# Antibody substitutions at a loop and strand surface of OsmC

A lysine on a loop of the target, the osmotically inducible protein OsmC from Bacteroidota, reaches between the heavy and light chains of the antibody Fv examined here.

Target sequence: MDSTLVRYYGYLQTQTQQPGVDDLVYTQGHTPEGDPVVGHSPVRLVTIAAAGCVMSMIGHAARVHEFDVEGMFTLVSHTMRSKPMRIASIRLEIHIEGKSLGEKERKIIDLAARSCPVFASLSPEVVKELVFVY

Starting Fv: VH: QVQLQQPGTDLVKPGASVKLSCKASGYISPAAYIHWVKQRPGQGLEWIGNILMVKGDTNQNEKFKNKATLTVDKSSSTAYMHLSSLTSEDSAVYYCAIDNELDDYWGQGTTLTVSS VL: DIVMTQSQKFMSTSVGDRVSVTCKASQNIFFGVAWYQQKPGQSPKALIYSASNRQSGVPDRFTGSGSGTDFTLTISDVQSEDLTEYFCEQILQEPLTFGGGTKLEIK

Folding the sequences together gives this model.
């Protein structure tokens, strides 16, 4: 099993390198000292991963059931709680506009989105919201 | 702006039960928590537990597991704390506080007096 | 349970001074501390979360710092309304626990 390298570079900053993937991911933890921001917050990366997983499940379902979702985009937002510090909610607003999608296709999309293993792996205490805009 | 409304005082006899309320008004995140805190002179502040307003899931301090029960009424945005088998040790100010999108607002507190 | 200790119950200061209230955790809590102000007869008011983040509407003369086990709330240019009681709380893990409080008094 290949491991992804995550290396710390000071200033609460990391860089990742995944075997077989050329792109690097940079993270930056929150610093009260106001150090330079040079990457994604770790919390935001969790929300991005959830969106990527949900959209991939929808894309797969669309290919299998022969309908078009190309150009689909998602607006991702989250809230935090502080005691203890956690992601409190994640909202995915999934836009699949201008496609002739009927009730059958919309039901397939909903089931595919709810089958995402990343989103399902988050704590049940996280409030998860999926909003579809057709 | 979120506001929390608590009754100012409640006087009860030893051995009785009481249900304290905390009504939230204003914007409430779907993932907001209500925390309950006890304050006695000489004992400081003690965290009793919290409750997720939208689902009613609770986390409670083990010290209070046989004393306090936390519930919510979603339709009225009201959290409740039921305190049972009251003794003089339960005389305190009880605060609710909302954990709402990193904001942390407290109610004015309910002063509970348990007196024979 | 994580014990939070505010070793000074009372501290003397003057208007215009800089004062630091300290809090020590019984184990590493990283940045998991919040600070509260409580005036007589009033509920606590949240000042700081996660060691250094000010709550909305809190004046910038209130600064939180520290990590691990040692935490500090610093009040620069102390105002008369700041002469009241301050509590720390660990917010890393449940059960959440408070320090015993530090009361700022006029020198």
């Amino acid at each position: 099993m290949d491991s992804t390298l995550v290396r710390y570079y000071g200033y609460l900053q990391t860089q990742t390198q995944q075997p077989g993937v050329d792109d690097l991911v940079y993270t930056q933890g929150h610093t009260p000292e106001g150090d330079p921001v040079v990457g994604h917050s770790p919390v935001r990366l969790v929300t991005i991963a959830a969106a990527g997983c949900v959209m991939s499940m929808i894309g797969h379902a669309a290919r299998v059931h022969e309908f078009d979702v190309e150009g689909m985009f998602t607006l991702v937002s989250h809230t935090m709680r502080s005691k203890p510090m956690r992601i409190a909610s994640i909202r995915l607003e999934i836009h699949i506009e201008g496609k002739s999608l009927g009730e059958k296709e919309r039901k397939i999309i909903d089931l595919a989105a709810r089958s995402c293993p990343v989103f399902a792996s988050l704590s049940p205490e996280v409030v998860k919201e999926l909003v579809f805009v057709y | 702006q979120v506001q929390l409304q608590q009754p100012g005082t409640d006087l009860v006899k030893p051995g009785a039960s009481v249900k304290l309320s905390c009504k939230a008004s204003g914007y409430i995140s779907p993932a907001a928590y209500i925390h309950w805190v006890k304050q006695r002179p000489g004992q400081g502040l003690e965290w009793i537990g919290n409750i997720l307003m939208v689902k009613g899931d609770t986390n409670q301090n083990e010290k209070f597991k046989n004393k306090a029960t936390l519930t919510v009424d979603k339709s009225s945005s009201t959290a409740y704390m039921h305190l049972s088998s009251l003794t003089s040790e339960d005389s305190a100010v009880y605060y609710c506080a909302i954990d709402n999108e990193l904001d942390d607002y407290w109610g004015q507190g309910t002063t509970l007096t348990v007196s024979s | 349970d994580i014990v939070m200790t505010q070793s000074q119950k009372f501290m003397s200061t003057s208007v215009g001074d800089r004062v630091s209230v300290t809090c020590k955790a019984s184990q590493n809590i990283f940045f998991g501390v919040a600070w509260y102000q409580q005036k007589p007869g009033q509920s606590p008011k949240a000042l700081i979360y996660s060691a250094s983040n000010r709550q909305s509407g809190v004046p910038d003369r209130f600064t939180g710092s520290g990590s691990g086990t040692d935490f500090t709330l610093t009040i620069s240019d102390v105002q008369s309304e700041d002469l009241t009681e301050y509590f720390c709380e660990q917010i890393l893990q449940e059960p959440l626990t408070f320090g015993g409080g530090t009361k700022l008094e006029i020198k």

The prefixes H: and L: mark the antibody's heavy and light chains, each numbered sequentially, and target residues have no prefix. The lysine, K83, lies in the loop from S82 to M85, just after a strand bearing T79, M80 and R81. A second stretch, P124 to E129, faces CDR-H1 and CDR-H2.

All structures and binding changes come from a computational model, and none is measured. Each design is built on and compared with the template, the best sequence up to that point.

## Design 1: H:E101Y + L:E89Q + L:L92I

The combination H:E101Y + L:E89Q + L:L92I ranks worse than the starting Fv. In the template, H:E101 of CDR-H3 rests against T79, while in CDR-L3, L:E89 forms a salt bridge with K83 and L:L92 grazes P84 and R86. The variant has no reliable pose. Neutralizing a partner of K83 is a plausible cost, but the substitutions cannot be judged separately.

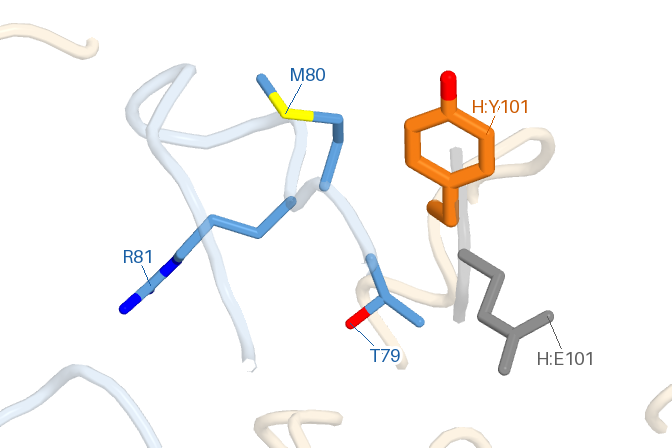
H:E101Y is shown with the old side chain in gray, the new one in orange and target residues T79, M80 and R81 in blue. Dashes in these pictures mark polar contacts in a single prediction; the discussion ignores those that don't recur across predictions.

## Design 2: H:L52T

H:L52T is predicted to destabilize the complex. This CDR-H2 leucine makes a nonpolar contact with V127. Threonine is shorter and more polar, so it probably covers the valine less well, although the model cannot place the variant with confidence.

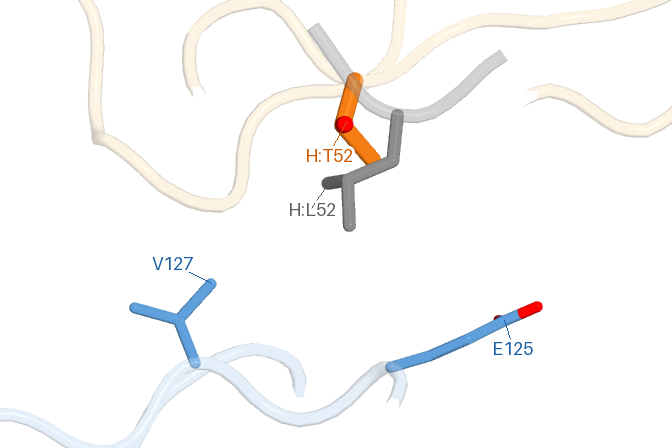
H:L52T is shown beside target residues E125 and V127.

## Design 3: H:A31V

With H:A31V, the antibody is less likely to bind, by the model. The CDR-H1 alanine fits against A88 and V127. No dependable structure emerges for the variant, but since valine is also nonpolar, the result suggests too little room for a branched side chain.

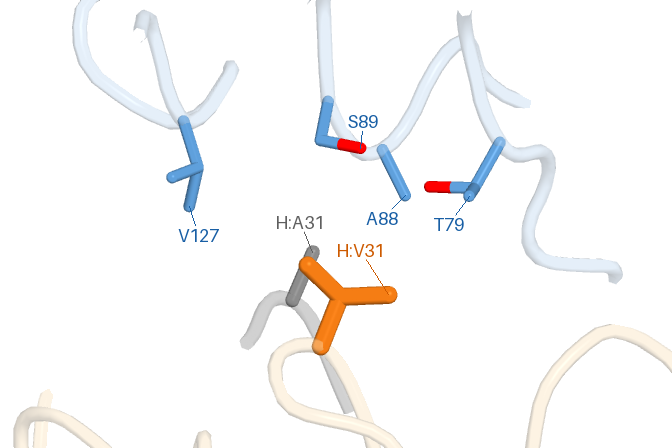
H:A31V appears with target residues T79, A88, S89 and V127.

## Design 4: H:D99E

H:D99E is predicted to stabilize the complex greatly, and this design becomes the template. The CDR-H3 aspartate lies against R81 and hydrogen bonds to S82 and to the backbone of S82 and K83. Glutamate keeps the backbone bonds, gives up the other bond to S82, and adds a salt bridge with R81 and packing against K83. Its extra methylene appears to bring the charge within reach of the arginine.

Nearby, H:Y33 switches its hydrogen bond from R81 to E125, and L:I91 gains contact with S82. The design improves even though H:H35 loses its bond to the K83 backbone, H:L102 leaves M85, and H:D57 comes close to the similarly charged E125.

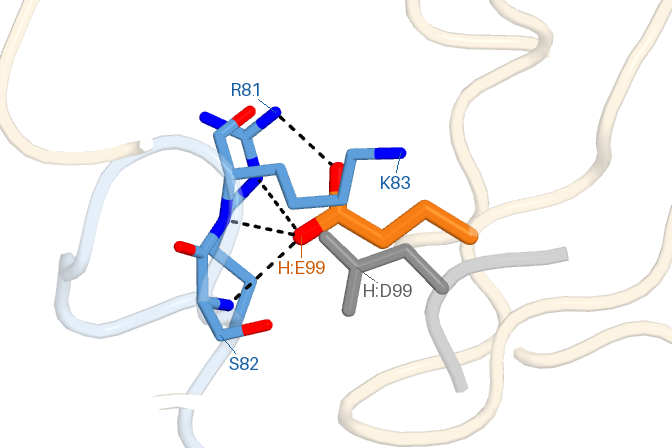
H:D99E is drawn with target residues R81, S82 and K83.

## Design 5: H:L102Y

H:L102Y ranks about level with the template and is not kept. Leucine at this CDR-H3 position contacts M80 and R81, whereas tyrosine contacts M80 and S82. The close approach of H:D57 to E125 also disappears. The site seems to accept an aromatic ring, exchanging one contact for another of similar value.

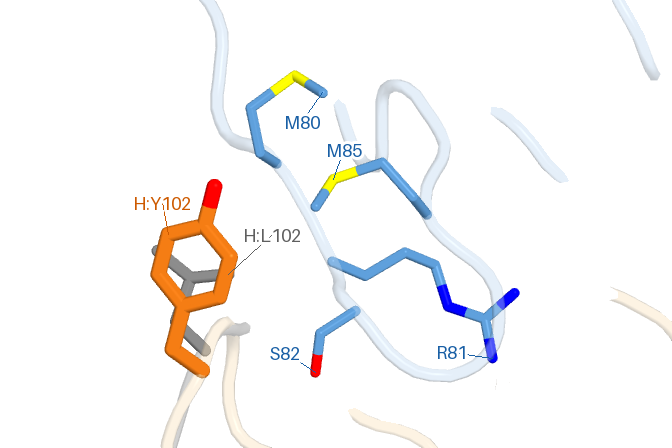
H:L102Y is shown near target residues M80, R81, S82 and M85.

## Design 6: H:H35A

H:H35A is predicted to be very harmful. In the template, this CDR-H1 histidine sits against K83. Trimming the ring to a methyl group probably removes a wall of the pocket around the lysine, though there is no trustworthy pose to confirm it.

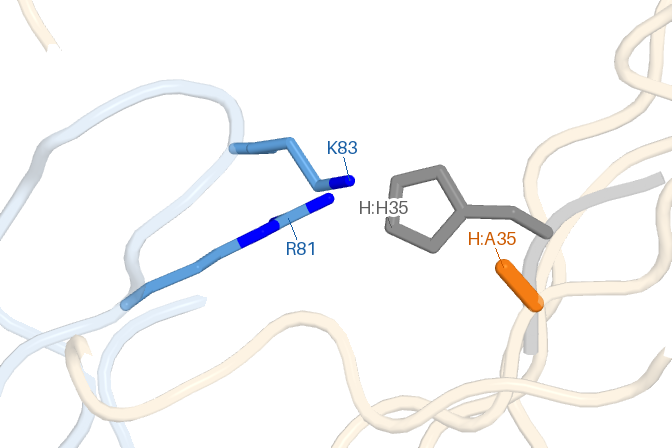
H:H35A appears with target residues R81 and K83.

## Design 7: H:E99W + L:S52W + L:E89Y

Together, H:E99W + L:S52W + L:E89Y rank far worse. The template pairs H:E99 with R81 and L:E89 with K83, while L:S52 in CDR-L2 has no consistent target contact. The variant's binding geometry is unresolved. Replacing both acids with large aromatics removes their charge pairing and may crowd the loop, but the share of each substitution is unknown.

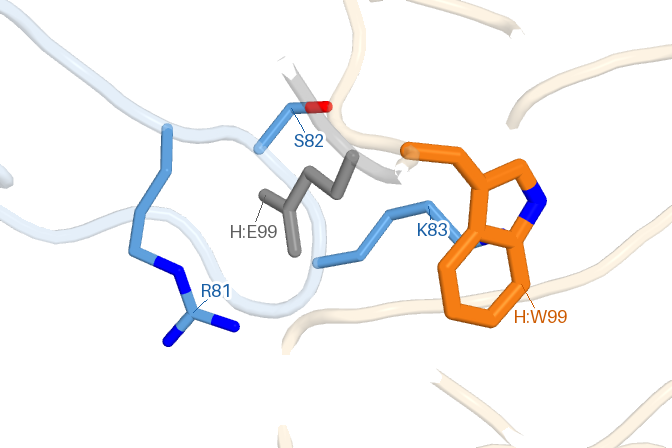
H:E99W is shown with target residues R81, S82 and K83, with the variant laid onto the template's pose.

## Design 8: H:A31F + L:S50L + L:S52W

The model predicts that H:A31F + L:S50L + L:S52W strongly destabilizes the complex. Of the original residues, only H:A31 is firmly engaged, against A88 and V127. L:S50 skims S82 and M85, and L:S52 has no regular partner. No reliable pose is available. Crowding by phenylalanine would agree with design 3, although the enlarged CDR-L2 side chains may also contribute.

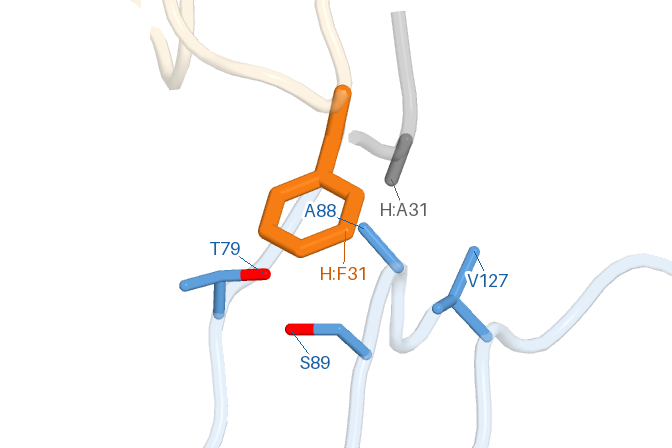
H:A31F is drawn among target residues T79, A88, S89 and V127.

## Design 9: L:E94Y

L:E94Y is predicted to be helpful and joins H:D99E in the template. The CDR-L3 glutamate contacts P84. Tyrosine preserves that contact and adds a hydrogen bond to R81, and its ring is plausibly a better partner for proline than a charged side chain is. Elsewhere, L:Y49 comes to rest on S82, and H:D57 is no longer in close charge opposition to E125.

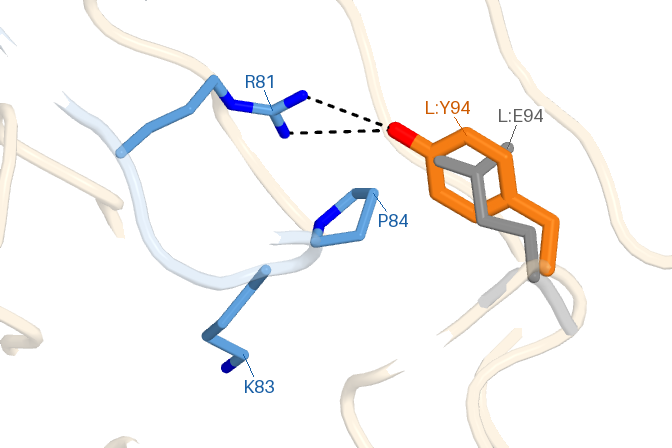
L:E94Y is shown with target residues R81, K83 and P84.

## Design 10: H:P30K + H:D57I + H:D104E

H:P30K + H:D57I + H:D104E ranks better, and all three substitutions are carried forward. In CDR-H1, a proline that only brushes V127 gives way to a lysine that forms a salt bridge with E129. In CDR-H2, isoleucine replaces an acid lying against the acidic E125 and extends the contact to P124. In CDR-H3, H:E104 retains the aspartate's salt bridge with K83 and also packs against that lysine. H:E101 gains a hydrogen bond to T79. Each change is chemically reasonable, and this comparison alone cannot divide the credit.

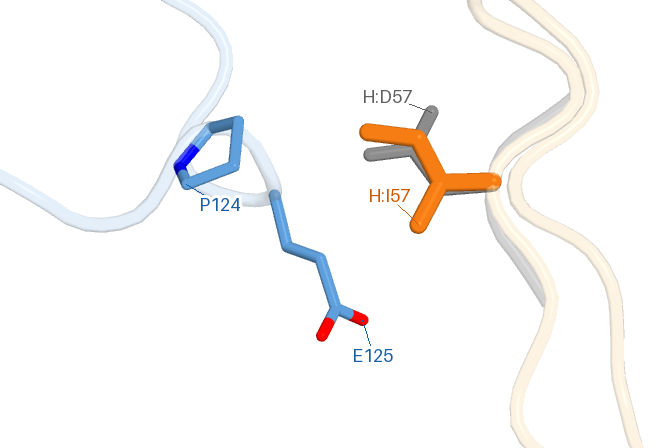
H:D57I appears beside target residues P124 and E125.

## Design 11: H:K30P + H:L102D + L:L92Y

H:K30P + H:L102D + L:L92Y leaves predicted binding about the same, so the template stands. Proline forfeits the salt bridge with E129, and aspartate has only glancing contact with M80, R81 and S82, where leucine packs. L:Y92 stays as marginal to P84 as the leucine it replaces. The H:E101 bond to T79 and the L:Y49 contact with S82 also go. The contacts do not explain why these losses cost so little.

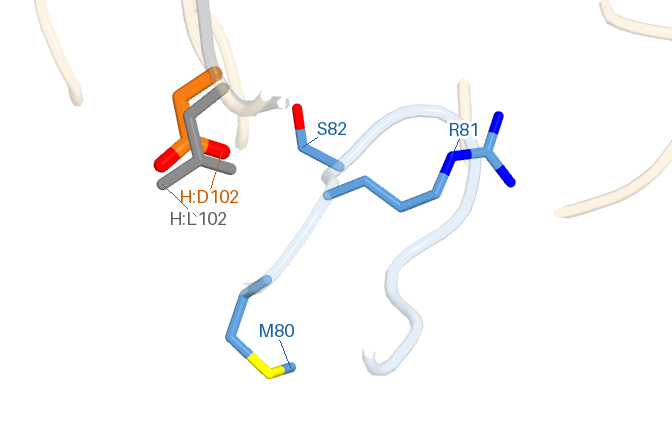
H:L102D is drawn with target residues M80, R81 and S82.

## Design 12: H:Y33Q + H:I57L + H:E99D

By the model, H:Y33Q + H:I57L + H:E99D makes the antibody far less likely to bind. H:Q33 still touches R81 but lacks the tyrosine's hydrogen bond to E125. H:L57 meets P124 and E125, as isoleucine does. H:D99 keeps the bonds to the loop backbone but loses the R81 salt bridge and the K83 packing. The H:A31 backbone gains a hydrogen bond to R81, and H:E101 loses its bond to T79. Given design 4, the shorter acid is a likely cause, though the other substitutions may add to the loss.

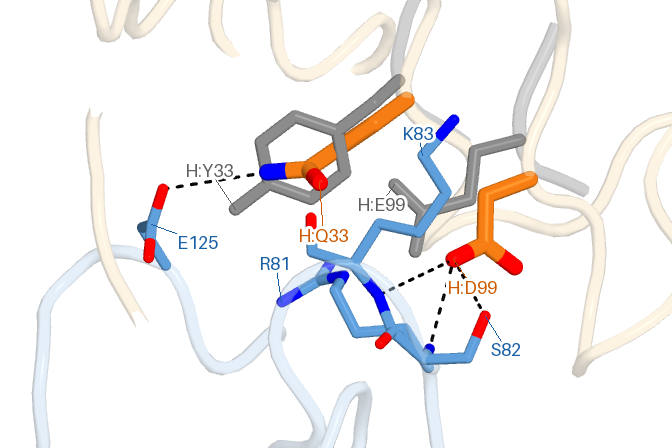
H:E99D and H:Y33Q are shown with target residues R81, S82, K83 and E125.

## Design 13: H:E104D

H:E104D is predicted to be harmless but offers no gain, and the template keeps glutamate. Aspartate maintains the salt bridge with K83, while the additional packing on the lysine and the H:E101 bond to T79 are lost. Either acid seems adequate here, in contrast to heavy-chain position 99.

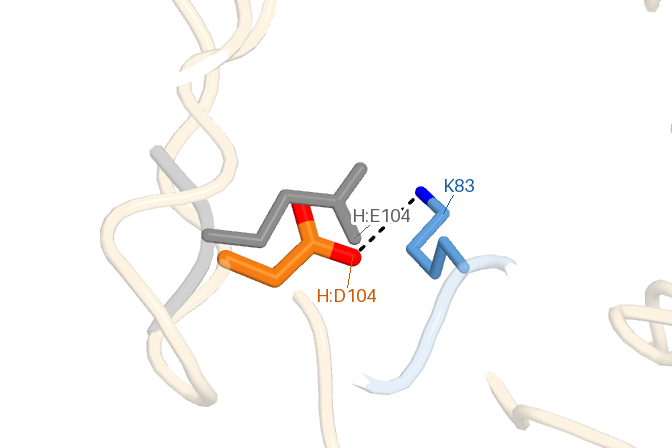
H:E104D appears next to target residue K83.

## Design 14: H:K30P

On its own, H:K30P has little effect on the ranking, and lysine stays. The salt bridge with E129 gives way to a faint contact with V127. As in design 11, this charge pair appears dispensable, perhaps because water competes for it. Taken with design 13, the result points to H:D57I as the likeliest source of the gain in design 10, although that substitution is not tested alone.

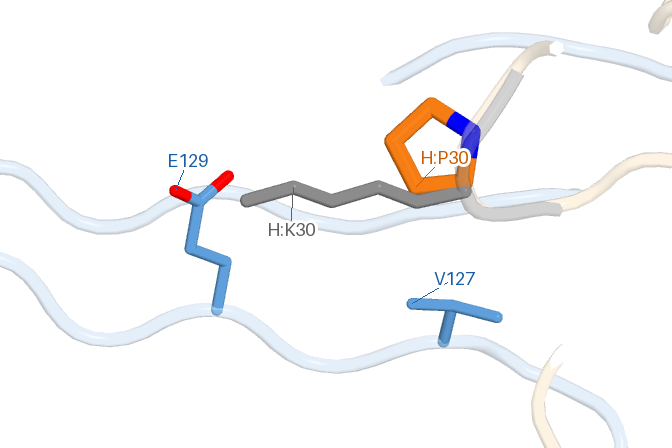
H:K30P is shown with target residues V127 and E129.

## Design 15: H:V54S

H:V54S is predicted to be neutral and is not adopted. Valine and serine at this CDR-H2 position both lie at the limit of contact with V127, which may be why polarity matters little. A new contact between L:F31 and P32 brings no evident advantage.

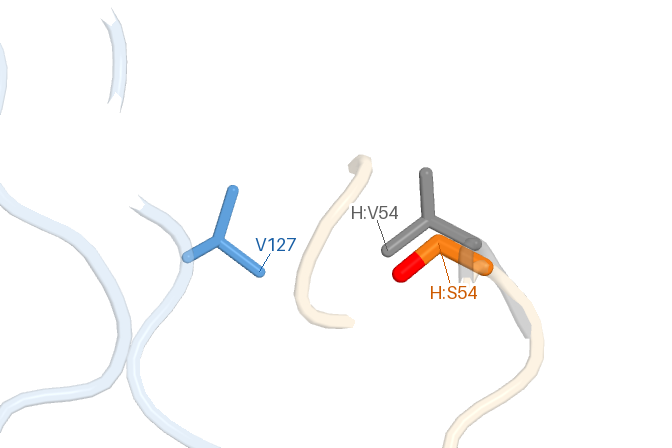
H:V54S is drawn near target residue V127.

## Design 16: L:E89T

L:E89T ranks worse than the template. Glutamate forms a salt bridge with K83, whereas the short, neutral threonine makes no lasting target contact. K83 also loses its packing with H:H35 and its hydrogen bond from the framework residue L:Y36. The acid therefore seems both to balance the lysine's charge and to position it for other partners, consistent with designs 1 and 7.

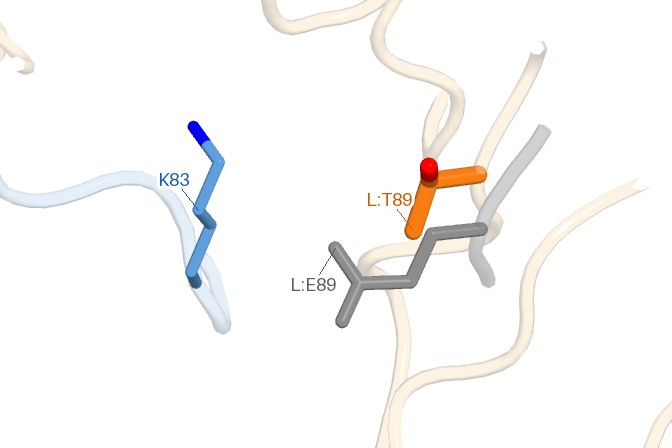
L:E89T is shown with target residue K83.

## Design 17: L:L96D

With L:L96D, the modelled complex is about as stable as before, and the template is unchanged. The CDR-L3 leucine lies against K83, while aspartate hardly reaches it and forms no salt bridge. Another acid may add little when the lysine is already paired with L:E89 and H:E104.

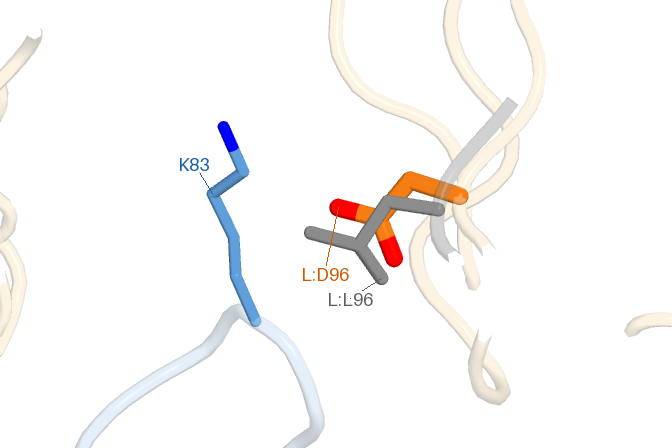
L:L96D appears beside target residue K83.

## The final design and what the target favors

The best sequence overall is design 10, which carries H:P30K + H:D57I + H:D99E + H:D104E + L:E94Y. It ranks far better than the starting Fv, and its interface is predicted with confidence.

Final Fv: VH: QVQLQQPGTDLVKPGASVKLSCKASGYISKAAYIHWVKQRPGQGLEWIGNILMVKGITNQNEKFKNKATLTVDKSSSTAYMHLSSLTSEDSAVYYCAIENELDEYWGQGTTLTVSS VL: DIVMTQSQKFMSTSVGDRVSVTCKASQNIFFGVAWYQQKPGQSPKALIYSASNRQSGVPDRFTGSGSGTDFTLTISDVQSEDLTEYFCEQILQYPLTFGGGTKLEIK

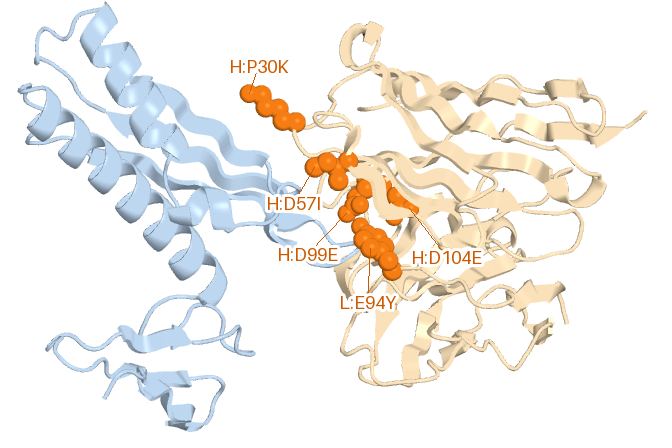
The whole final complex is shown with the target in pale blue, the antibody in pale orange and the side chains that differ from the start as orange spheres.

The predictions favor an enclosed, acidic pocket for K83. This means glutamate at L:89, either acid at H:104 and the histidine ring at H:35, with L:Y36 supplying a hydrogen bond. At H:99 they strongly prefer glutamate, which is long enough to pair with R81 while holding the backbone of S82 and K83.

Around that center, the model favors tyrosine at L:94 against P84, although its hydrogen bond to R81 is not seen in the final interface. It prefers a small alanine at H:31 against A88 and V127, and leucine over threonine at H:52, which rests on E125 in the final complex. A nonpolar side chain at H:57 and tyrosine at H:33 also appear to suit the surface around E125, though the evidence comes from combined substitutions.

Positions H:30, H:54, H:102, L:92 and L:96 each tolerate at least one alternative, and an added salt bridge or nearby acid does not necessarily improve predicted binding. The changes to avoid, by the model, are neutralizing L:E89, shortening H:E99, replacing these acids with aromatics, removing the ring of H:H35 and adding bulk at H:A31.